# Minibinder mutations at a tryptophan-bearing site on a chalcone isomerase domain

A tryptophan on a β-strand, with a second in the adjoining loop, marks this site on the chalcone isomerase domain-containing protein of an Oceanospirillaceae bacterium. All structures and outcomes here come from computational modelling and interface scoring, not from experiment.

Target sequence: MLKGFAWPNLGSFFGFILLLYSGSLFSNQENTANKANVIASVPNYQLVGEADVHWLWVKLYTARLYTPSGFYNNTLTTLSLELTYARDFKREELIKGTLKEWQRQKLNFLPKWTEDLEKIWPNISANDRLLLSVDKDHYSDFFHNDVYIGSIKDKAFATAFTAIWLSENTQKPELRQQLIGYGS

Starting minibinder, 71 residues: MESEEDEAMKEKYEEILERAAEMLEEANENGTEIDRNKLLYYYDFLKKNKKFFGGPEARILIEILEEKLQQ

Here is the predicted structure of the unmutated complex.
Amino acid sequence: MLKGFAWPNLGSFFGFILLLYSGSLFSNQENTANKANVIASVPNYQLVGEADVHWLWVKLYTARLYTPSGFYNNTLTTLSLELTYARDFKREELIKGTLKEWQRQKLNFLPKWTEDLEKIWPNISANDRLLLSVDKDHYSDFFHNDVYIGSIKDKAFATAFTAIWLSENTQKPELRQQLIGYGS
Amino acid sequence: MESEEDEAMKEKYEEILERAAEMLEEANENGTEIDRNKLLYYYDFLKKNKKFFGGPEARILIEILEEKLQQ
């Protein structure tokens, strides 16, 4: 049986390393709002901080946090989180990574969130940007290369998803410090 | 439901993945020559048994190993 092996340079992007499949099955799909297409624009906010995310020596993406003021106060607020990918990723890989980090942080999550992400998120090519915008109602809008691709209108989702990078329980505390403007 | 054999294979896959990653990291940082027999073994194992690992780590390492095999 392989014991847990701590390797100082084996950082992971929030649970991508040693991804374990949970046997959880998603419940029946239910359509959320079938509202007419909502056209949203990318917010024009101020940069708070940025960090490069690696697995081993391999750069996965650069994360950038934006807020209207350029400051982050450790509470869920109006913000944007932009990931500029350095490599290709399949949609299912992004979703599994999200689930693994939610499980590691012991966050309650809803199977519906995974279903919604499957409908919203594209496969990622290198140099693509995926942006989450959390609005004043704490709803999440997603943009792919500045094009709106969908929303999750659930404050609990915004809290759980941003916790991947911004929670004090994040897997990479030094990366968090860089994102919230304290790492320079 | 997962069988005991499936769980054992997932653990072995993770072990081999870690060993391959360590070998490649050492070569990348220190310029260490890669043993071609180990290169072939890791590549074959990880590619053949990919179903036991659902993250991007295996795909990324398989791609890097394939590139090294072509050198």

Initially, binder L24, E25 and N28 on helix 1 and I64 on helix 3 surround target W57. From helix 3, binder E57, I60 and L61 cover target W55, and P56 rests on target F89 and E93. Binder R59 hydrogen-bonds to the backbone of target D88 and forms a salt bridge with target E93, while binder E63 pairs with target R87. Each candidate is made from, and compared with, the best design so far, called the working design.

## A21N/L61M

A21N/L61M ranks lower than the starting design. Binder A21 on helix 1 grazes target L56 and W57, and L61 lies against target W55, but the mutant cannot be placed reliably. A polar amide beside hydrophobic residues, a more flexible side chain at 61, or both may be responsible.

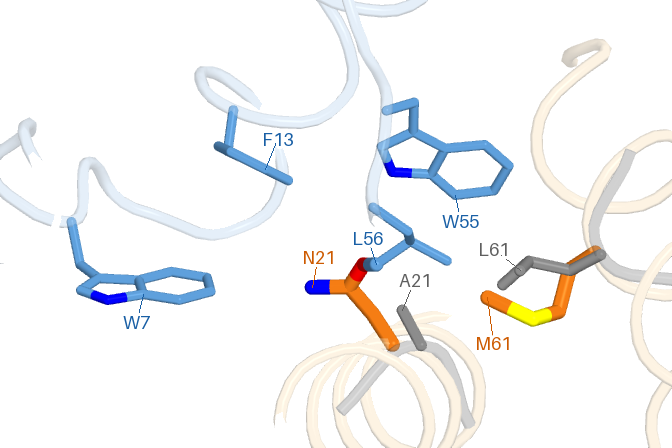
A21N/L61M near target W55 and L56, with old side chains gray, new ones orange and target residues blue. Each close-up shows one of several predicted models, with close polar atoms joined by dashes; only those that persist from model to model count as bonds in the text.

## E14I

E14I leaves the ranking essentially unchanged. The pose shifts, but neither side chain at this helix 1 position keeps a steady contact with the target.

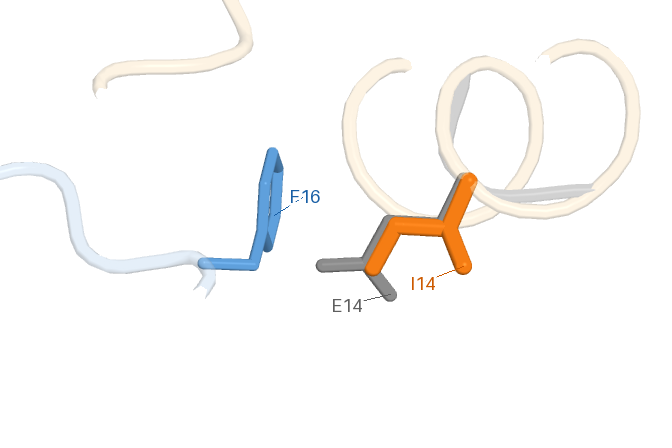
E14I with target F16, the old binder overlaid on the new pose.

## E18A/N28H

E18A/N28H ranks higher and becomes the working design. On helix 1, E18 only brushes target F5, whereas A18 sits against target W7. H28 keeps the contact with target W57, and binder E25 gains target L56 as the pose shifts. Alanine may suit the aromatic surroundings better than a carboxylate, and histidine offers the tryptophan a ring, but their effects are not separated.

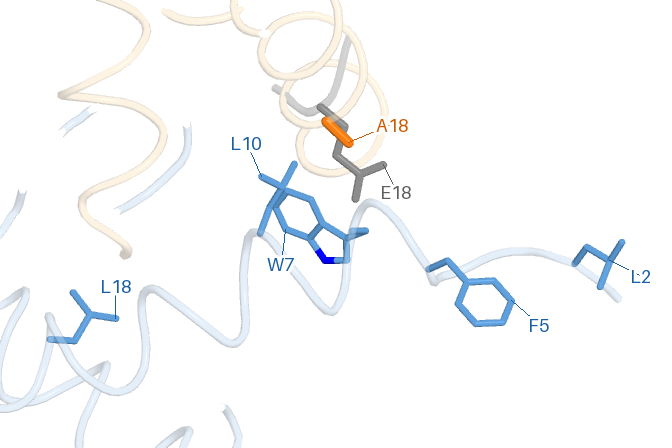
E18A among target F5, W7 and L10.

## E25Q/P56A

E25Q/P56A is superior by the score and is carried forward. Position 25 still touches target L56, now without a charge. In a shifted pose, binder A56 retains target F89 and E93 but gives up proline's contacts with target L18 and Y21. Either charge removal beside a leucine or an easier fit for helix 3 could account for the gain.

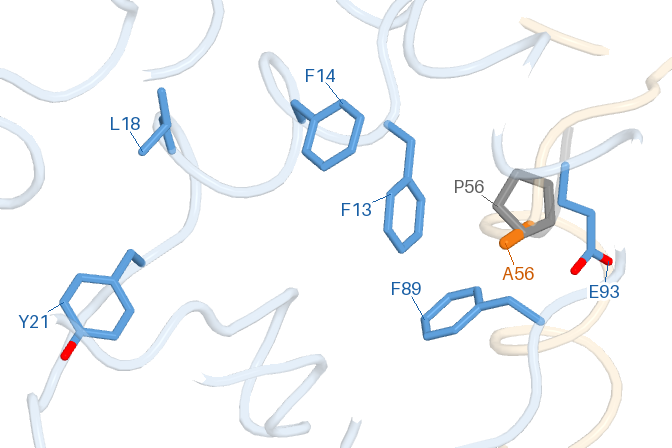
P56A with target L18, Y21, F89 and E93.

## I64M

With I64M, the candidate ranks lower. Isoleucine contacts target W57, while methionine also reaches target L56 and V58 as the binder moves. The wider contact does not explain the loss, though the stiffer, branched isoleucine may fit better.

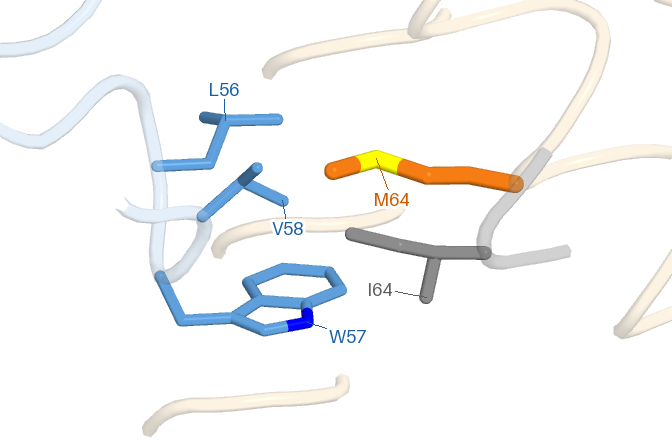
I64M beside target L56, W57 and V58.

## A18Q

A18Q scores about level with the working design, so alanine stays. The pose changes and glutamine trades target W7 for F13 and F14, apparently an even exchange of aromatic partners.

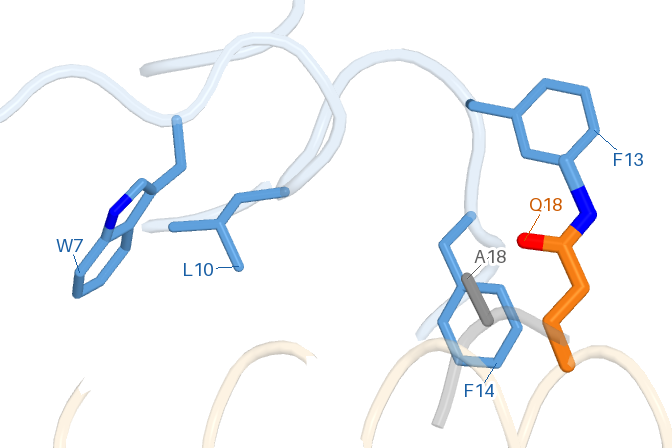
A18Q with target W7, F13 and F14.

## L24V

L24V ranks higher and joins the working design. Both side chains meet target W57 from helix 1, but with valine the pose shifts and binder I60 gains target V58. The shorter side chain may let helix 3 settle more closely against the strand.

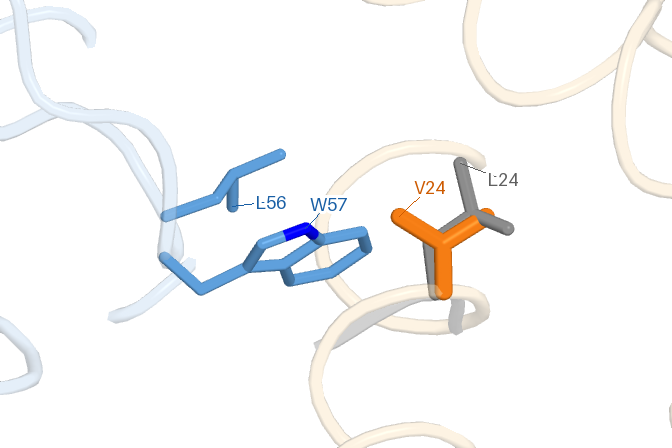
L24V beside target L56 and W57, the old binder overlaid on the new pose.

## E57M/R59W

E57M/R59W is far inferior by the score. Binder M57 keeps target W55 and swaps target F13 for L19 and L20. Binder W59 finds no stable partner, forfeiting arginine's bonds to target D88 and E93, and binder A56 also loses E93. The loss of these polar links is a likely cause, although both mutations may contribute.

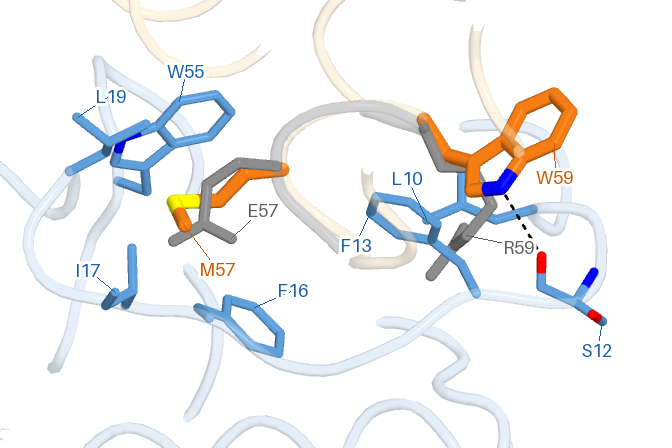
E57M/R59W with target F13, L19 and W55, the old binder overlaid on the new pose.

## G54L

G54L makes no appreciable difference to the score. In the loop before helix 3, leucine only skims target E92, E93 and K96, as glycine does.

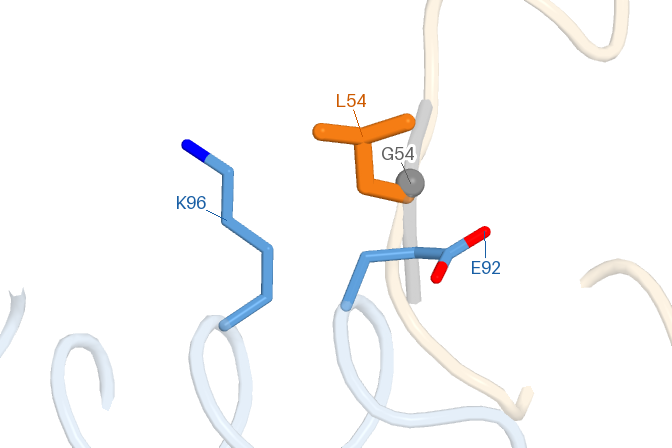
G54L near target E92 and K96.

## I16L/G54L

I16L/G54L roughly ties with the working design. Position 16 on helix 1 has no lasting target contact either way. With a change of pose, binder L54 meets target K96, binder L17 gains target W7, and binder E57 gains target F14, yet these additions bring no net benefit.

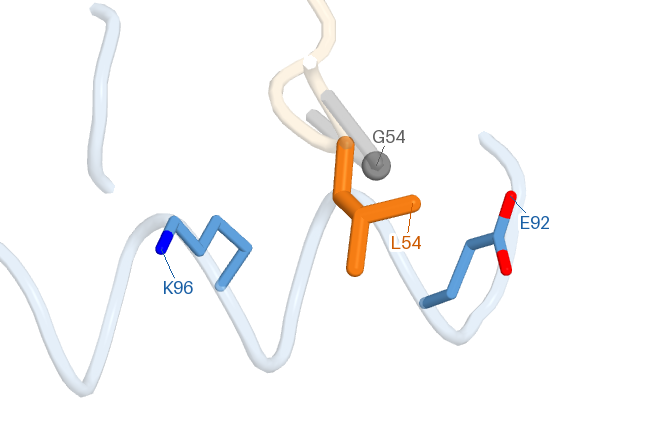
G54L, from I16L/G54L, with target E92 and K96.

## Y41E/G54L

The ranking also holds steady for Y41E/G54L. Position 41 on helix 2 stays out of the interface, and binder L54 again leans on target K96. This charged patch seems to offer a leucine little.

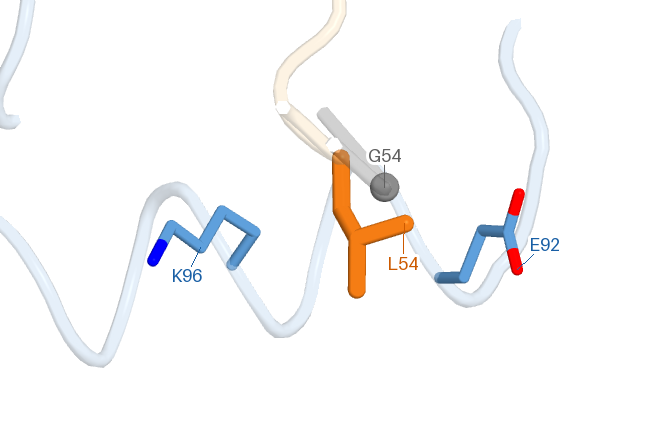
G54L, from Y41E/G54L, with target E92 and K96.

## Q25E/G54S

Q25E/G54S is comparable by the score, and the working design keeps Q25 and G54. Glutamate maintains the contact with target L56, and serine touches target K96. Unless serine masks a cost, charge at 25 matters little, which hints that P56A drives the earlier gain.

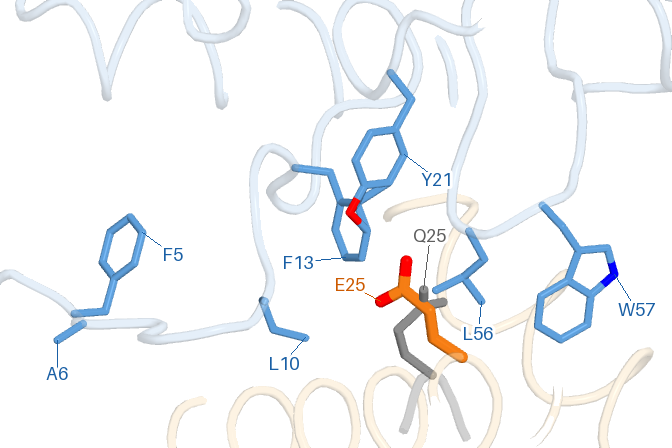
Q25E near target L56 and W57.

## A56G/E57D

A56G/E57D ranks lower. Glycine nearly loses touch with target F89 and E93. Aspartate keeps target W55, loses F13 and forms a salt bridge with target K100, while binder I60 gains target F89. The new contacts may not repay the lost packing, and both new residues also favor helices less.

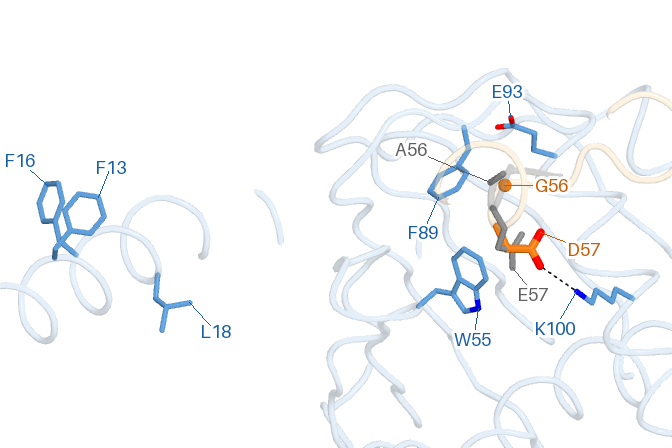
A56G/E57D with target F13, W55, F89, E93 and K100.

## R59K/I60W

R59K/I60W ranks far lower. Lysine preserves the salt bridge to target E93 and avoids arginine's proximity to the like-charged target R87, but lacks the hydrogen bond to the target D88 backbone. Tryptophan keeps target W55 and R87 while exchanging V58 for L60 and F89. The missing bond, or a bulky ring displacing the helix, could explain the drop.

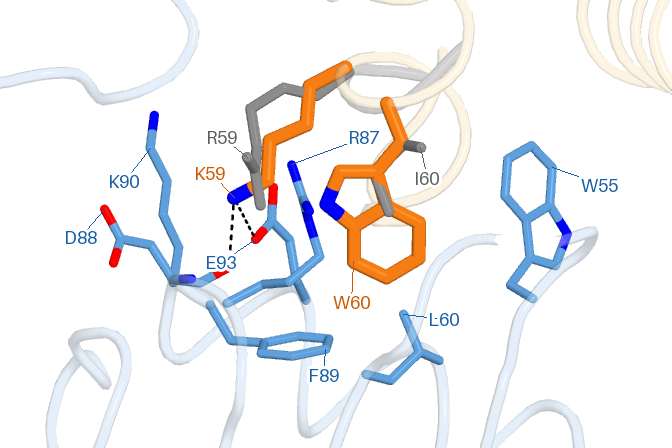
R59K/I60W with target W55, R87, D88 and E93, the old binder overlaid on the new pose.

## R59I/I60R

By the score, R59I/I60R is greatly inferior. No dependable pose emerges, so the new contacts are unknown. Isoleucine cannot reproduce arginine's bonds to target D88 and E93, and arginine at 60 would bring a charge to the hydrophobic target W55 and V58.

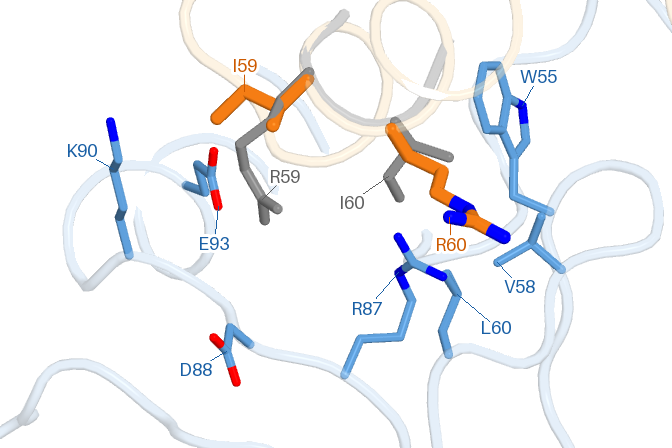
R59I/I60R overlaid on the earlier pose, with target W55, V58, D88 and E93.

## E57F/L61W

E57F/L61W likewise ranks much lower. Binder E57 and L61 both lie on target W55, with E57 also touching target F13, whereas the mutant has no reliable placement. Two large rings may overcrowd this surface.

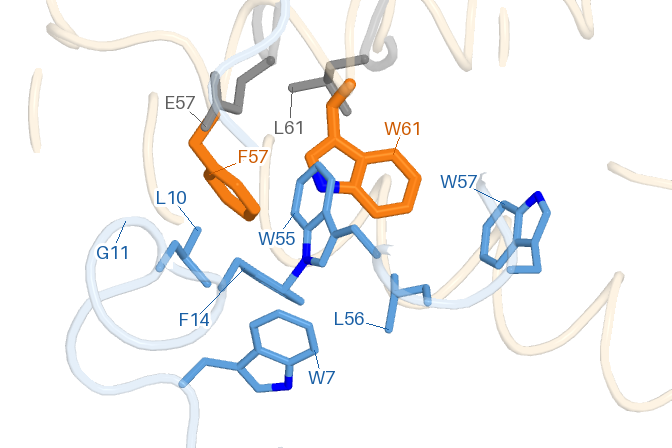
E57F/L61W near target F14, W55 and W57.

## A56F/E63N

A56F/E63N ranks about the same and is not kept. In a shifted pose, phenylalanine adds target W55 and L60 to alanine's contacts, while asparagine loses the salt bridge to target R87. A gain and a loss may cancel, or both may be small.

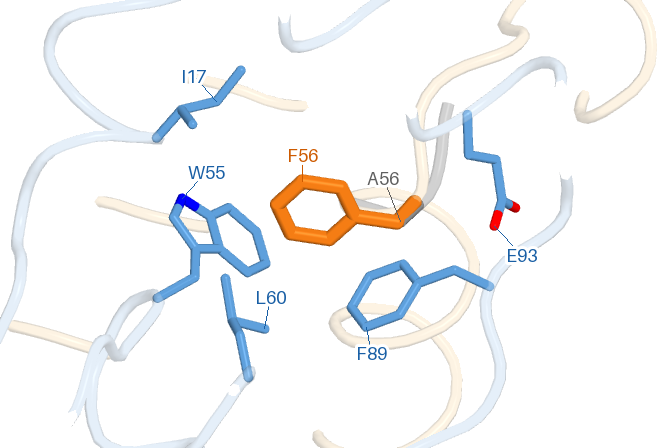
A56F with target W55, L60, F89 and E93, the old binder overlaid on the new pose.

## G55K/A56L

G55K/A56L is inferior by the score. The binder's loop glycine scarcely reaches target E93, and the lysine replacing it lies close to target K100. The new leucine retains target F89 and E93 and adds L60. Since the preceding candidate tolerates bulk at 56, repulsion between the lysines or loss of loop flexibility seems the likelier cause.

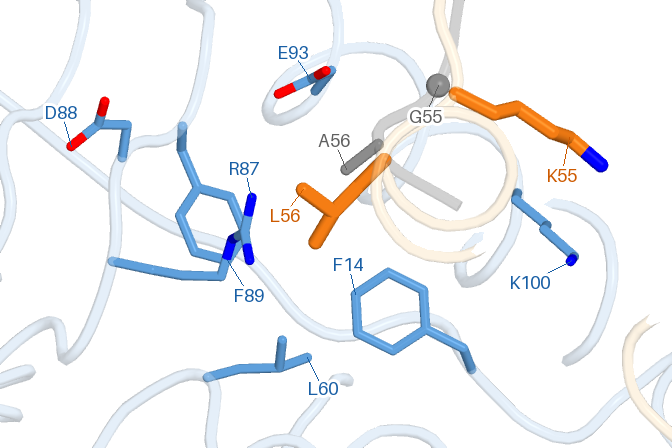
G55K/A56L with target L60, F89, E93 and K100.

## The resulting design

The best design carries E18A/L24V/E25Q/N28H/P56A. It ranks far higher than the start, and its interface is predicted with confidence.

Final sequence: MESEEDEAMKEKYEEILARAAEMVQEAHENGTEIDRNKLLYYYDFLKKNKKFFGGAEARILIEILEEKLQQ

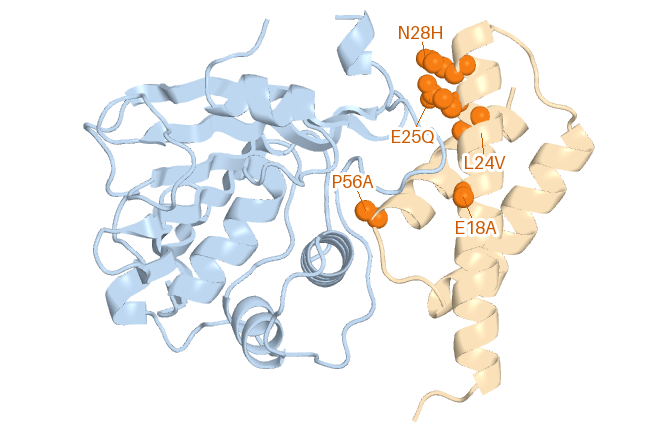
The whole complex, with the target pale blue, the binder pale orange and mutated side chains as orange spheres.

## What this target wants from a binder

The predictions favor close packing of modestly sized side chains around the two tryptophans. Binder A21, E57, I60 and L61 cover target W55, while V24, H28 and I64 enclose target W57. Branched aliphatic residues suit positions 24, 60, 61 and 64, and valine over leucine at 24 is the only gain isolated to one mutation. Alanine serves at 18 and 56, although candidates with glutamine at 18 or phenylalanine at 56 score comparably.

At the polar edge, the models favor arginine at binder 59, which engages both the backbone of target D88 and the side chain of E93. Every candidate replacing it ranks far lower, though each carries a second mutation. The salt bridge from binder E63 to target R87 appears more dispensable, and the mutations tried at 14, 16, 41 and 54 bring no net gain.

The predictions disfavor methionine at 64. On the less direct evidence of paired mutations, they also argue against large rings at 57, 60 and 61, a charge at 60, asparagine at 21, glycine at 56, and a positive charge near target K100.